# An antibody interface on a SnoaL-like domain

A tyrosine in a proline-rich loop of a bacterial SnoaL-like domain-containing protein meets both the heavy chain (HC) and the light chain (LC) of the antibody Fv examined here. All structures and binding effects are computed rather than measured, so they may be mistaken.

Target sequence: MKLAKIEAALRVVLAFNEAFNRHDVPAMMQWMSEDCLFENTYPPPDGTPYRGKEVLHRFWEQFFKQSPQARIEVEEVFGMGERCVMRWKYSWVDEEGNSGHVRGVDVYRVRDGLICEKLSYVKG

Starting design: VH: QVQLVQSGAEVKKPGSSVKVSCKASGGSVSLDVFHWVRQAPGQGLEWMGGILLLLKTADYNQRFKGRVTITADESTSTAYMELSSLRSEDTAVYYCARGNTTPSRAGVLDYWGQGTLVTVSS VL: DIVMTQTPLSLSVTPGQPASISCRSSQSVVDYIGNILLHWYLQKPGQSPQLLIYFASKRYSGVPDRFSGSGSGTDFTLKISRVEAEDVGVYYCMQVRGNRPTFGQGTKLEIK

Numbering is sequential along each chain, and residues without an HC or LC prefix belong to the target. The tyrosine, Tyr42, contacts CDR-H3, CDR-L1 and CDR-L3. CDR-H1 and CDR-H2 cover Tyr50 and a helix bearing Val55, Arg58, Phe59, Gln62, Phe63 and Gln66, while CDR-H3 also reaches Trp92, Glu95 and Glu96. Each design is made from the current lead and compared with it.

## The target helix and Tyr50

Changing HC Leu54 to Phe in CDR-H2 is predicted to strengthen binding. Both side chains rest against Tyr50, Val55, Arg58 and Phe59, so the ring probably fills the same largely nonpolar patch more fully. HC Thr101 also gains a hydrogen bond to Gln66, while HC Thr102 leaves Phe63. This design becomes the current lead.

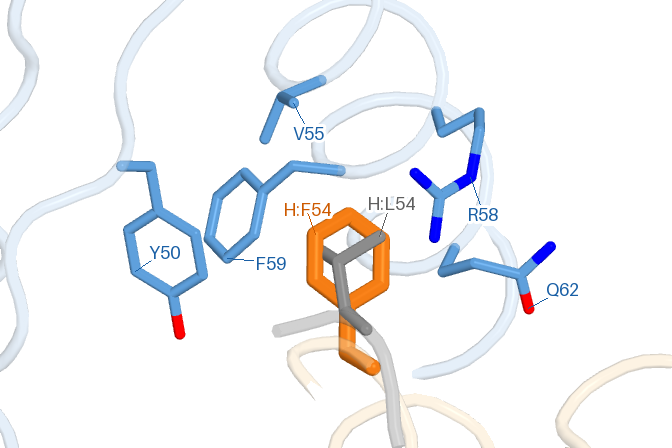
HC Leu54 to Phe, with the old side chain gray, the new one orange, and target Tyr50, Val55, Arg58, Phe59 and Gln62 blue. These views use one predicted model apiece and draw its polar contacts as dashes; the text goes by what most predictions agree on, which may be fewer bonds.

With HC Leu52 to Tyr, also in CDR-H2, predicted affinity decreases sharply. Leucine only grazes Thr48 and Tyr50, and the variant cannot be placed reliably, so its contacts offer no explanation. Leucine stays.

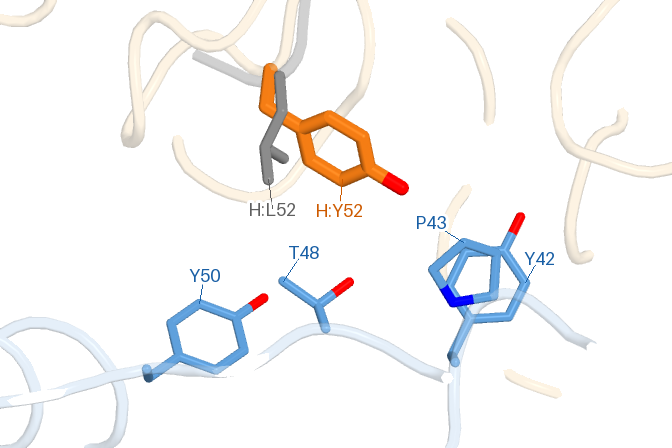
HC Leu52 to Tyr, overlaid on the earlier pose near target Thr48 and Tyr50.

The next design pairs HC Leu31 to Tyr with HC Phe54 to Val, and predicted binding is reduced. The CDR-H1 leucine lies against Phe59, Gln62 and Phe63. Tyrosine gives up Phe63 and moves into the patch that HC Phe54 occupied, hydrogen bonding to the Val55 backbone, while the small valine merely brushes Tyr50. One ring apparently fails to stand in for the other, and neither substitution is kept.

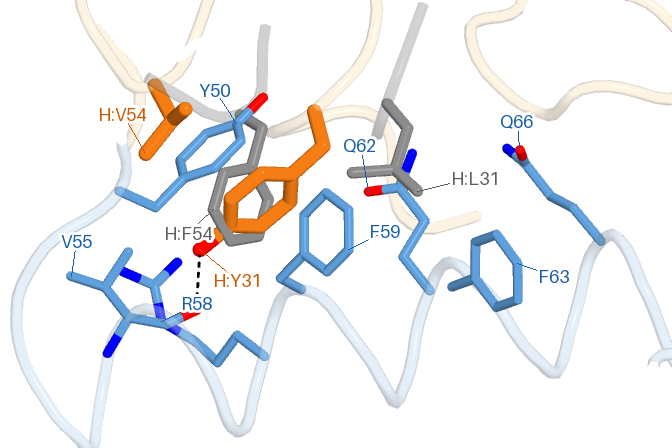
HC Leu31 to Tyr and HC Phe54 to Val beside target Tyr50, Val55, Phe59 and Phe63.

Combining HC Leu52 to Tyr, HC Ala106 to Gly and LC Arg97 to His makes the antibody far less likely to bind, by the model. In the current lead, the alanine touches Tyr42 and the arginine has no stable target partner. The variant has no dependable pose and is dropped. The tyrosine may be sufficient cause, since it does the same alone.

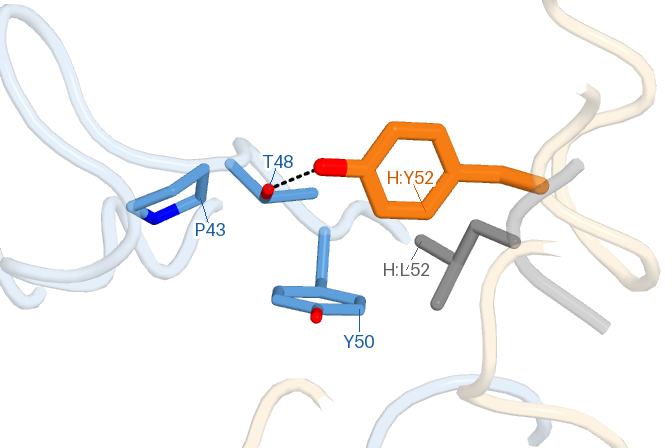
HC Leu52 to Tyr near target Pro43, Thr48 and Tyr50.

## CDR-H3 and its neighbors

Together, HC Phe54 to Glu, HC Pro103 to Ile and HC Gly107 to Tyr are predicted to weaken binding greatly. The original residues contact the helix patch, Trp92 and Tyr42 respectively, glycine through a backbone hydrogen bond. No reliable complex emerges, and the lead stands. Charge on a nonpolar patch and bulk beside Tyr42 are both plausible causes.

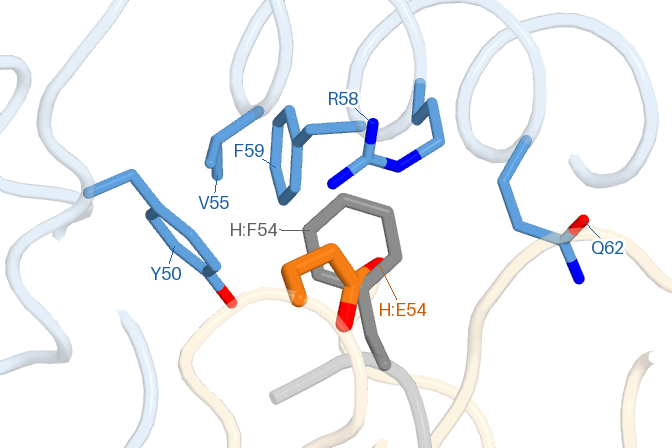
HC Phe54 to Glu among target Tyr50, Val55, Arg58 and Phe59.

A design with HC Ser28 to Asp, HC Arg105 to His and HC Gly107 to Met is far inferior by the score. In the lead, the serine hydrogen bonds to Gln62 and the arginine forms salt bridges with Glu95 and Glu96, which a mostly neutral histidine would struggle to keep. Methionine might also crowd Tyr42, but the pose is too uncertain to tell. The design is set aside.

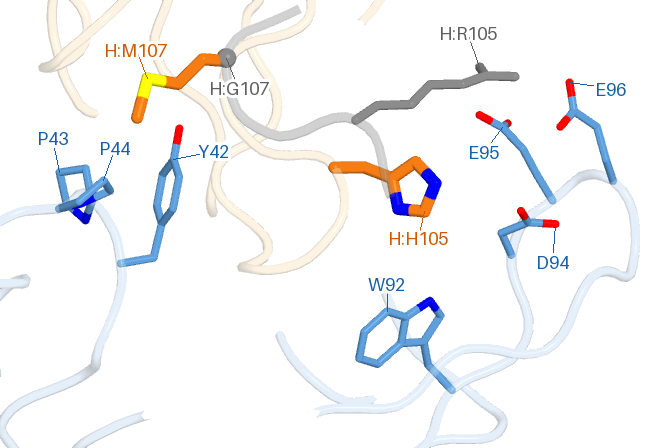
HC Arg105 to His and HC Gly107 to Met, overlaid on the earlier pose near target Tyr42, Trp92, Glu95 and Glu96.

HC Thr102 to Gln leaves predicted binding essentially unchanged. Threonine sits against Gln66, and glutamine keeps that contact while adding hydrogen bonds to Gln66 and Ser67. These may only repay the cost of shedding water and ordering a longer side chain. Threonine remains.

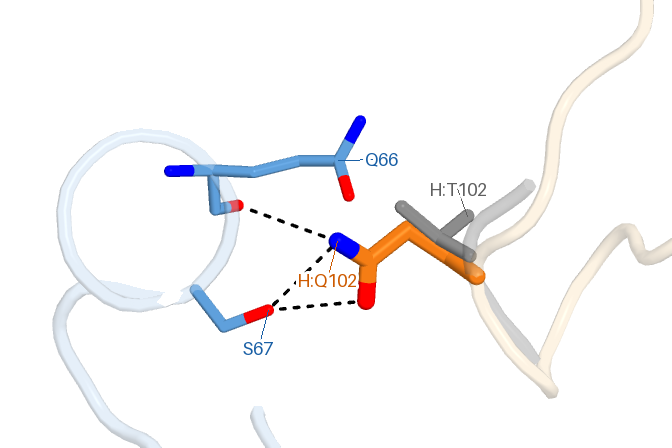
HC Thr102 to Gln beside target Gln66 and Ser67.

For HC Ala106 to Gly alone, predicted affinity holds about level. Removing the methyl group loses most of this residue's contact with Tyr42, but LC Tyr32 settles against that ring, perhaps compensating. The lead keeps alanine.

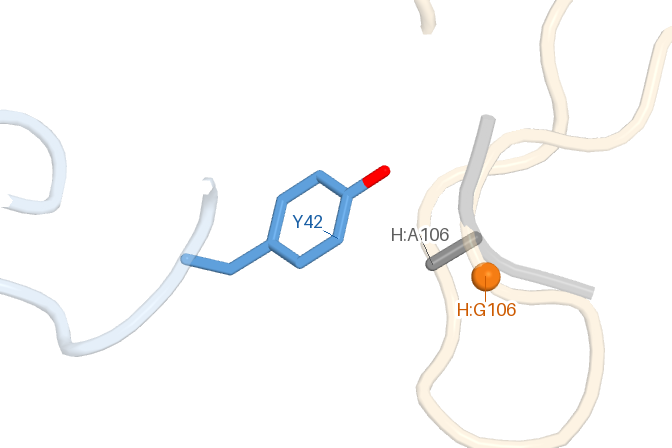
HC Ala106 to Gly beside target Tyr42.

When HC Thr101 to Ser accompanies LC Arg97 to His, predicted binding is improved. Serine, like threonine, touches Tyr42 and hydrogen bonds to Gln66, and neither residue at LC position 97 in CDR-L3 engages the target steadily. The contacts do not explain the gain, and neither substitution can be credited alone. Both enter the current lead.

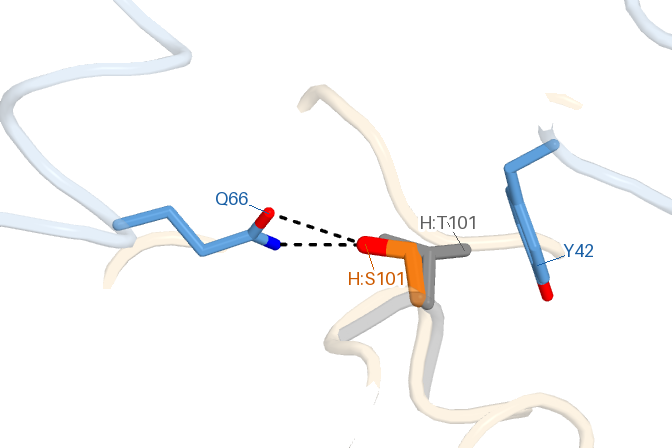
HC Thr101 to Ser with target Tyr42 and Gln66.

On this lead, HC Ala106 to Gly is predicted to weaken binding greatly. Contact with Tyr42 again fades, this time with no gain from LC Tyr32. That difference may matter, and the result warns that a substitution tolerated in one background can be costly in another. Alanine is retained.

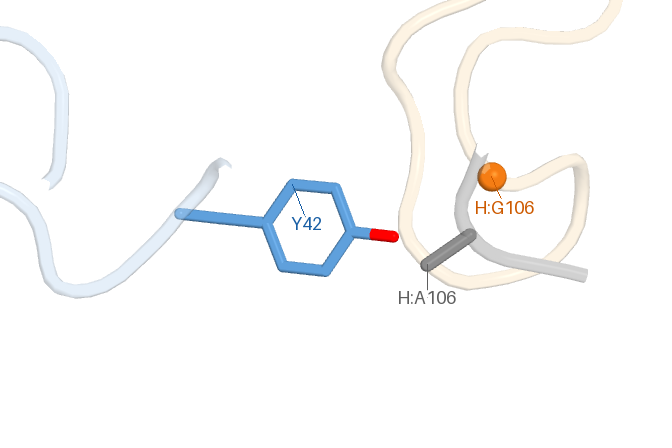
HC Ala106 to Gly next to target Tyr42.

## Tyr50, the proline loop and the helix face

HC Leu52 to Tyr, applied to the same lead, is far inferior by the score. Where leucine hardly reaches Tyr50, tyrosine now lies against it and forms a hydrogen bond, and contacts appear elsewhere with Tyr90, Asp94 and Glu96. These gains leave the decline unexplained, and the substitution is discarded.

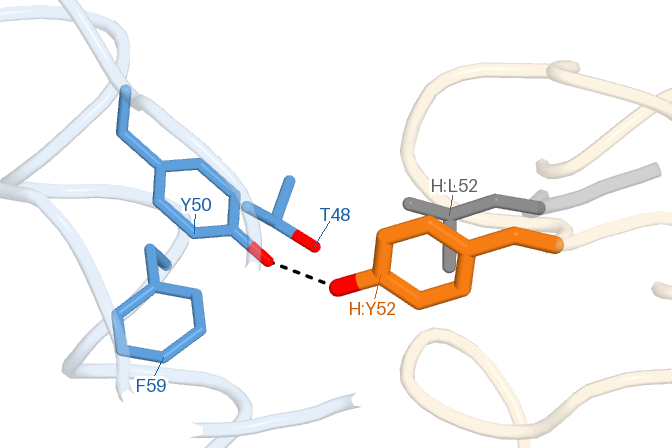
HC Leu52 to Tyr with target Thr48, Tyr50 and Phe59.

In CDR-L3, LC His97 to Trp with LC Gly98 to Phe leaves predicted affinity about the same. The original pair scarcely meets the target, whereas both new rings cover Pro44 and phenylalanine also reaches Pro45. Aromatic rings often pair well with proline, but no net benefit appears here, and the lead is unchanged.

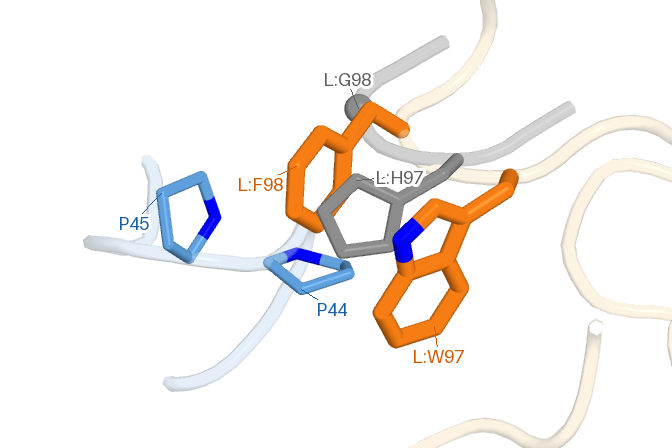
LC His97 to Trp and LC Gly98 to Phe beside target Pro44 and Pro45.

HC Leu31 to Phe makes the antibody much less likely to bind, by the model. The ring keeps leucine's contacts with Phe59, Gln62 and Phe63 but loses Gln66, and the adjacent HC Asp32 loses its hydrogen bond to that glutamine. Other contacts shift in both directions. A rigid ring may fit this part of the helix poorly, and leucine stays.

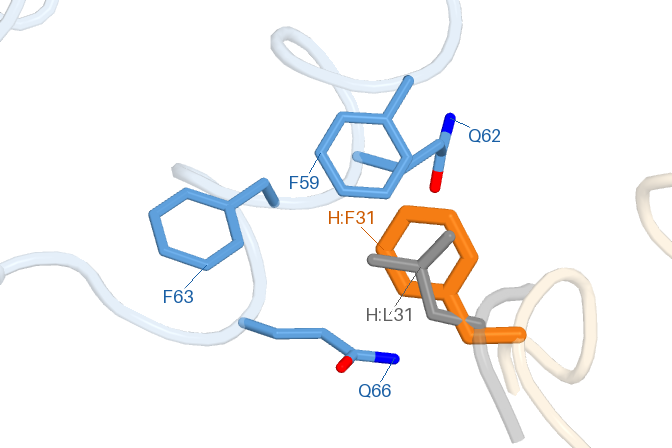
HC Leu31 to Phe with target Phe59, Gln62, Phe63 and Gln66.

With HC Phe54 to Leu, HC Thr102 to Ser and LC His97 to Arg, predicted binding is greatly reduced. Leucine loses the Val55 contact, serine lets go of Gln66, and LC position 97 still has no steady partner. Thinner packing along the helix is a likely contributor, although the effects cannot be separated. None is carried forward.

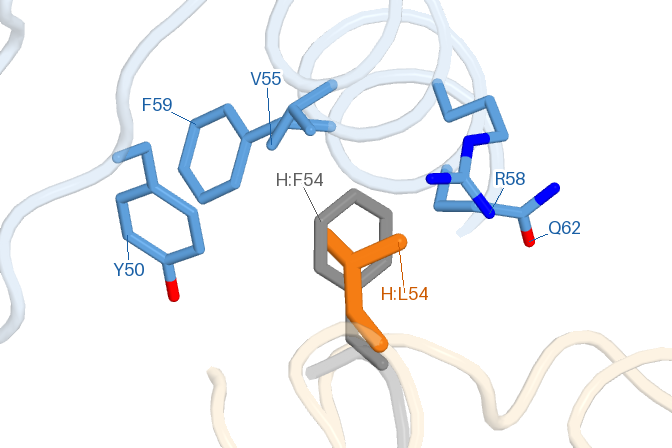
HC Phe54 to Leu among target Tyr50, Val55, Arg58 and Phe59.

## The Tyr42 loop and the target strands

The next design combines HC Asn100 to Gly, HC Ala106 to Gly and LC Asp31 to Gln, and predicted affinity increases greatly. HC position 100 keeps its backbone hydrogen bond to Tyr42, while HC position 106 largely releases that ring. In CDR-L1, the glutamine skims Pro44, as aspartate did, and also Gly124. Elsewhere, the HC Phe54 backbone hydrogen bonds to Arg58, HC Ser104 hydrogen bonds to Glu95, and LC Val30 meets Pro44, although LC Asn99 loses its hydrogen bond to Tyr42. The glycines may let CDR-H3 resettle, but the credit belongs to the combination, which becomes the current lead.

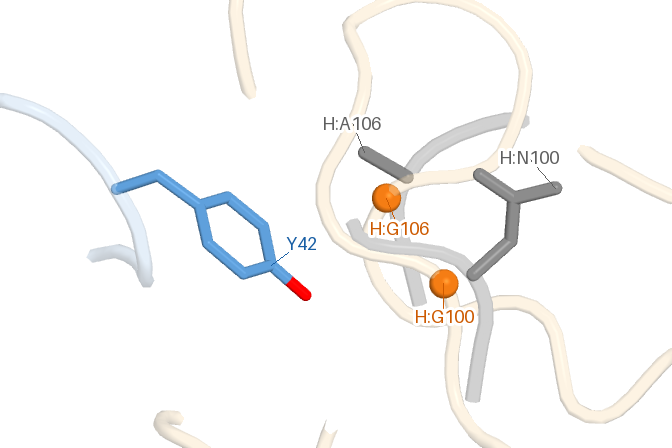
HC Asn100 to Gly and HC Ala106 to Gly near target Tyr42.

HC Ser30 to Glu with LC Ile33 to Met is predicted to weaken binding. Glutamate still touches Gln62 but lacks serine's hydrogen bond to it. Methionine keeps isoleucine's contacts with Val102 and Val122 and adds Trp92. HC Ser104 also loses its bond to Glu95, and these polar losses may outweigh the gains, which include a bond from HC Ser28 to Gln62. The lead stands.

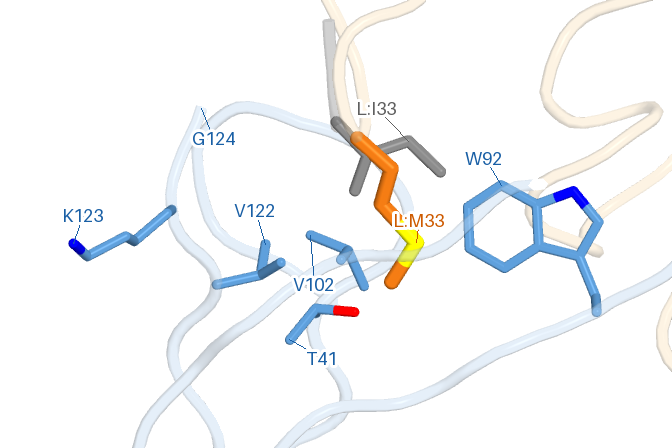
LC Ile33 to Met near target Trp92, Val102 and Val122.

## The whole interface

The best design carries HC Phe54, HC Gly100, HC Ser101, HC Gly106, LC Gln31 and LC His97. It is far superior to the start by the score, and its interface is modelled with confidence.

Final design: VH: QVQLVQSGAEVKKPGSSVKVSCKASGGSVSLDVFHWVRQAPGQGLEWMGGILLFLKTADYNQRFKGRVTITADESTSTAYMELSSLRSEDTAVYYCARGGSTPSRGGVLDYWGQGTLVTVSS VL: DIVMTQTPLSLSVTPGQPASISCRSSQSVVQYIGNILLHWYLQKPGQSPQLLIYFASKRYSGVPDRFSGSGSGTDFTLKISRVEAEDVGVYYCMQVHGNRPTFGQGTKLEIK

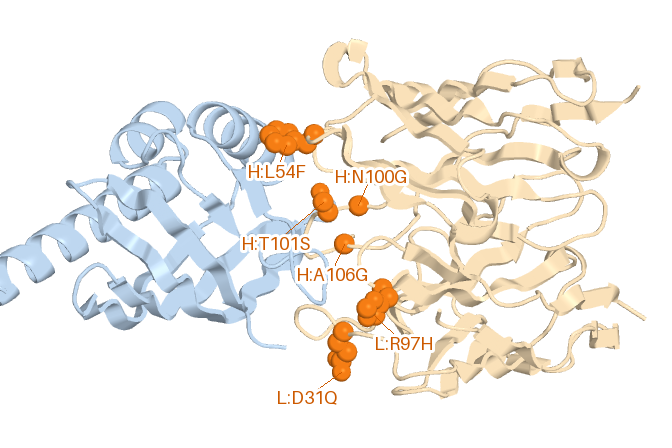
The final complex, with the target pale blue, the antibody pale orange and side chains that differ from the start as orange spheres.

Along the target helix, the predictions favor phenylalanine at HC position 54 and leucine at HC position 31, with short polar side chains at HC positions 30, 32 and 101 hydrogen bonding to Gln62 or Gln66, and HC Glu74 pairing with Arg58. At Tyr42 they favor small CDR-H3 residues, with HC Gly100 and HC Gly107 bonding through the backbone and LC Tyr32 alongside. Nonpolar contacts from HC Pro103 to Trp92 and from LC Ile33 to Val102 and Val122 cover the strands.

The predictions disfavor tyrosine at HC position 52 and aromatic rings at HC position 31. On the evidence of combined substitutions only, they also disfavor valine or glutamate at HC position 54 and bulk at HC position 107. Glycine at HC position 106 depends on the substitutions around it, and added contacts alone do not ensure higher predicted affinity.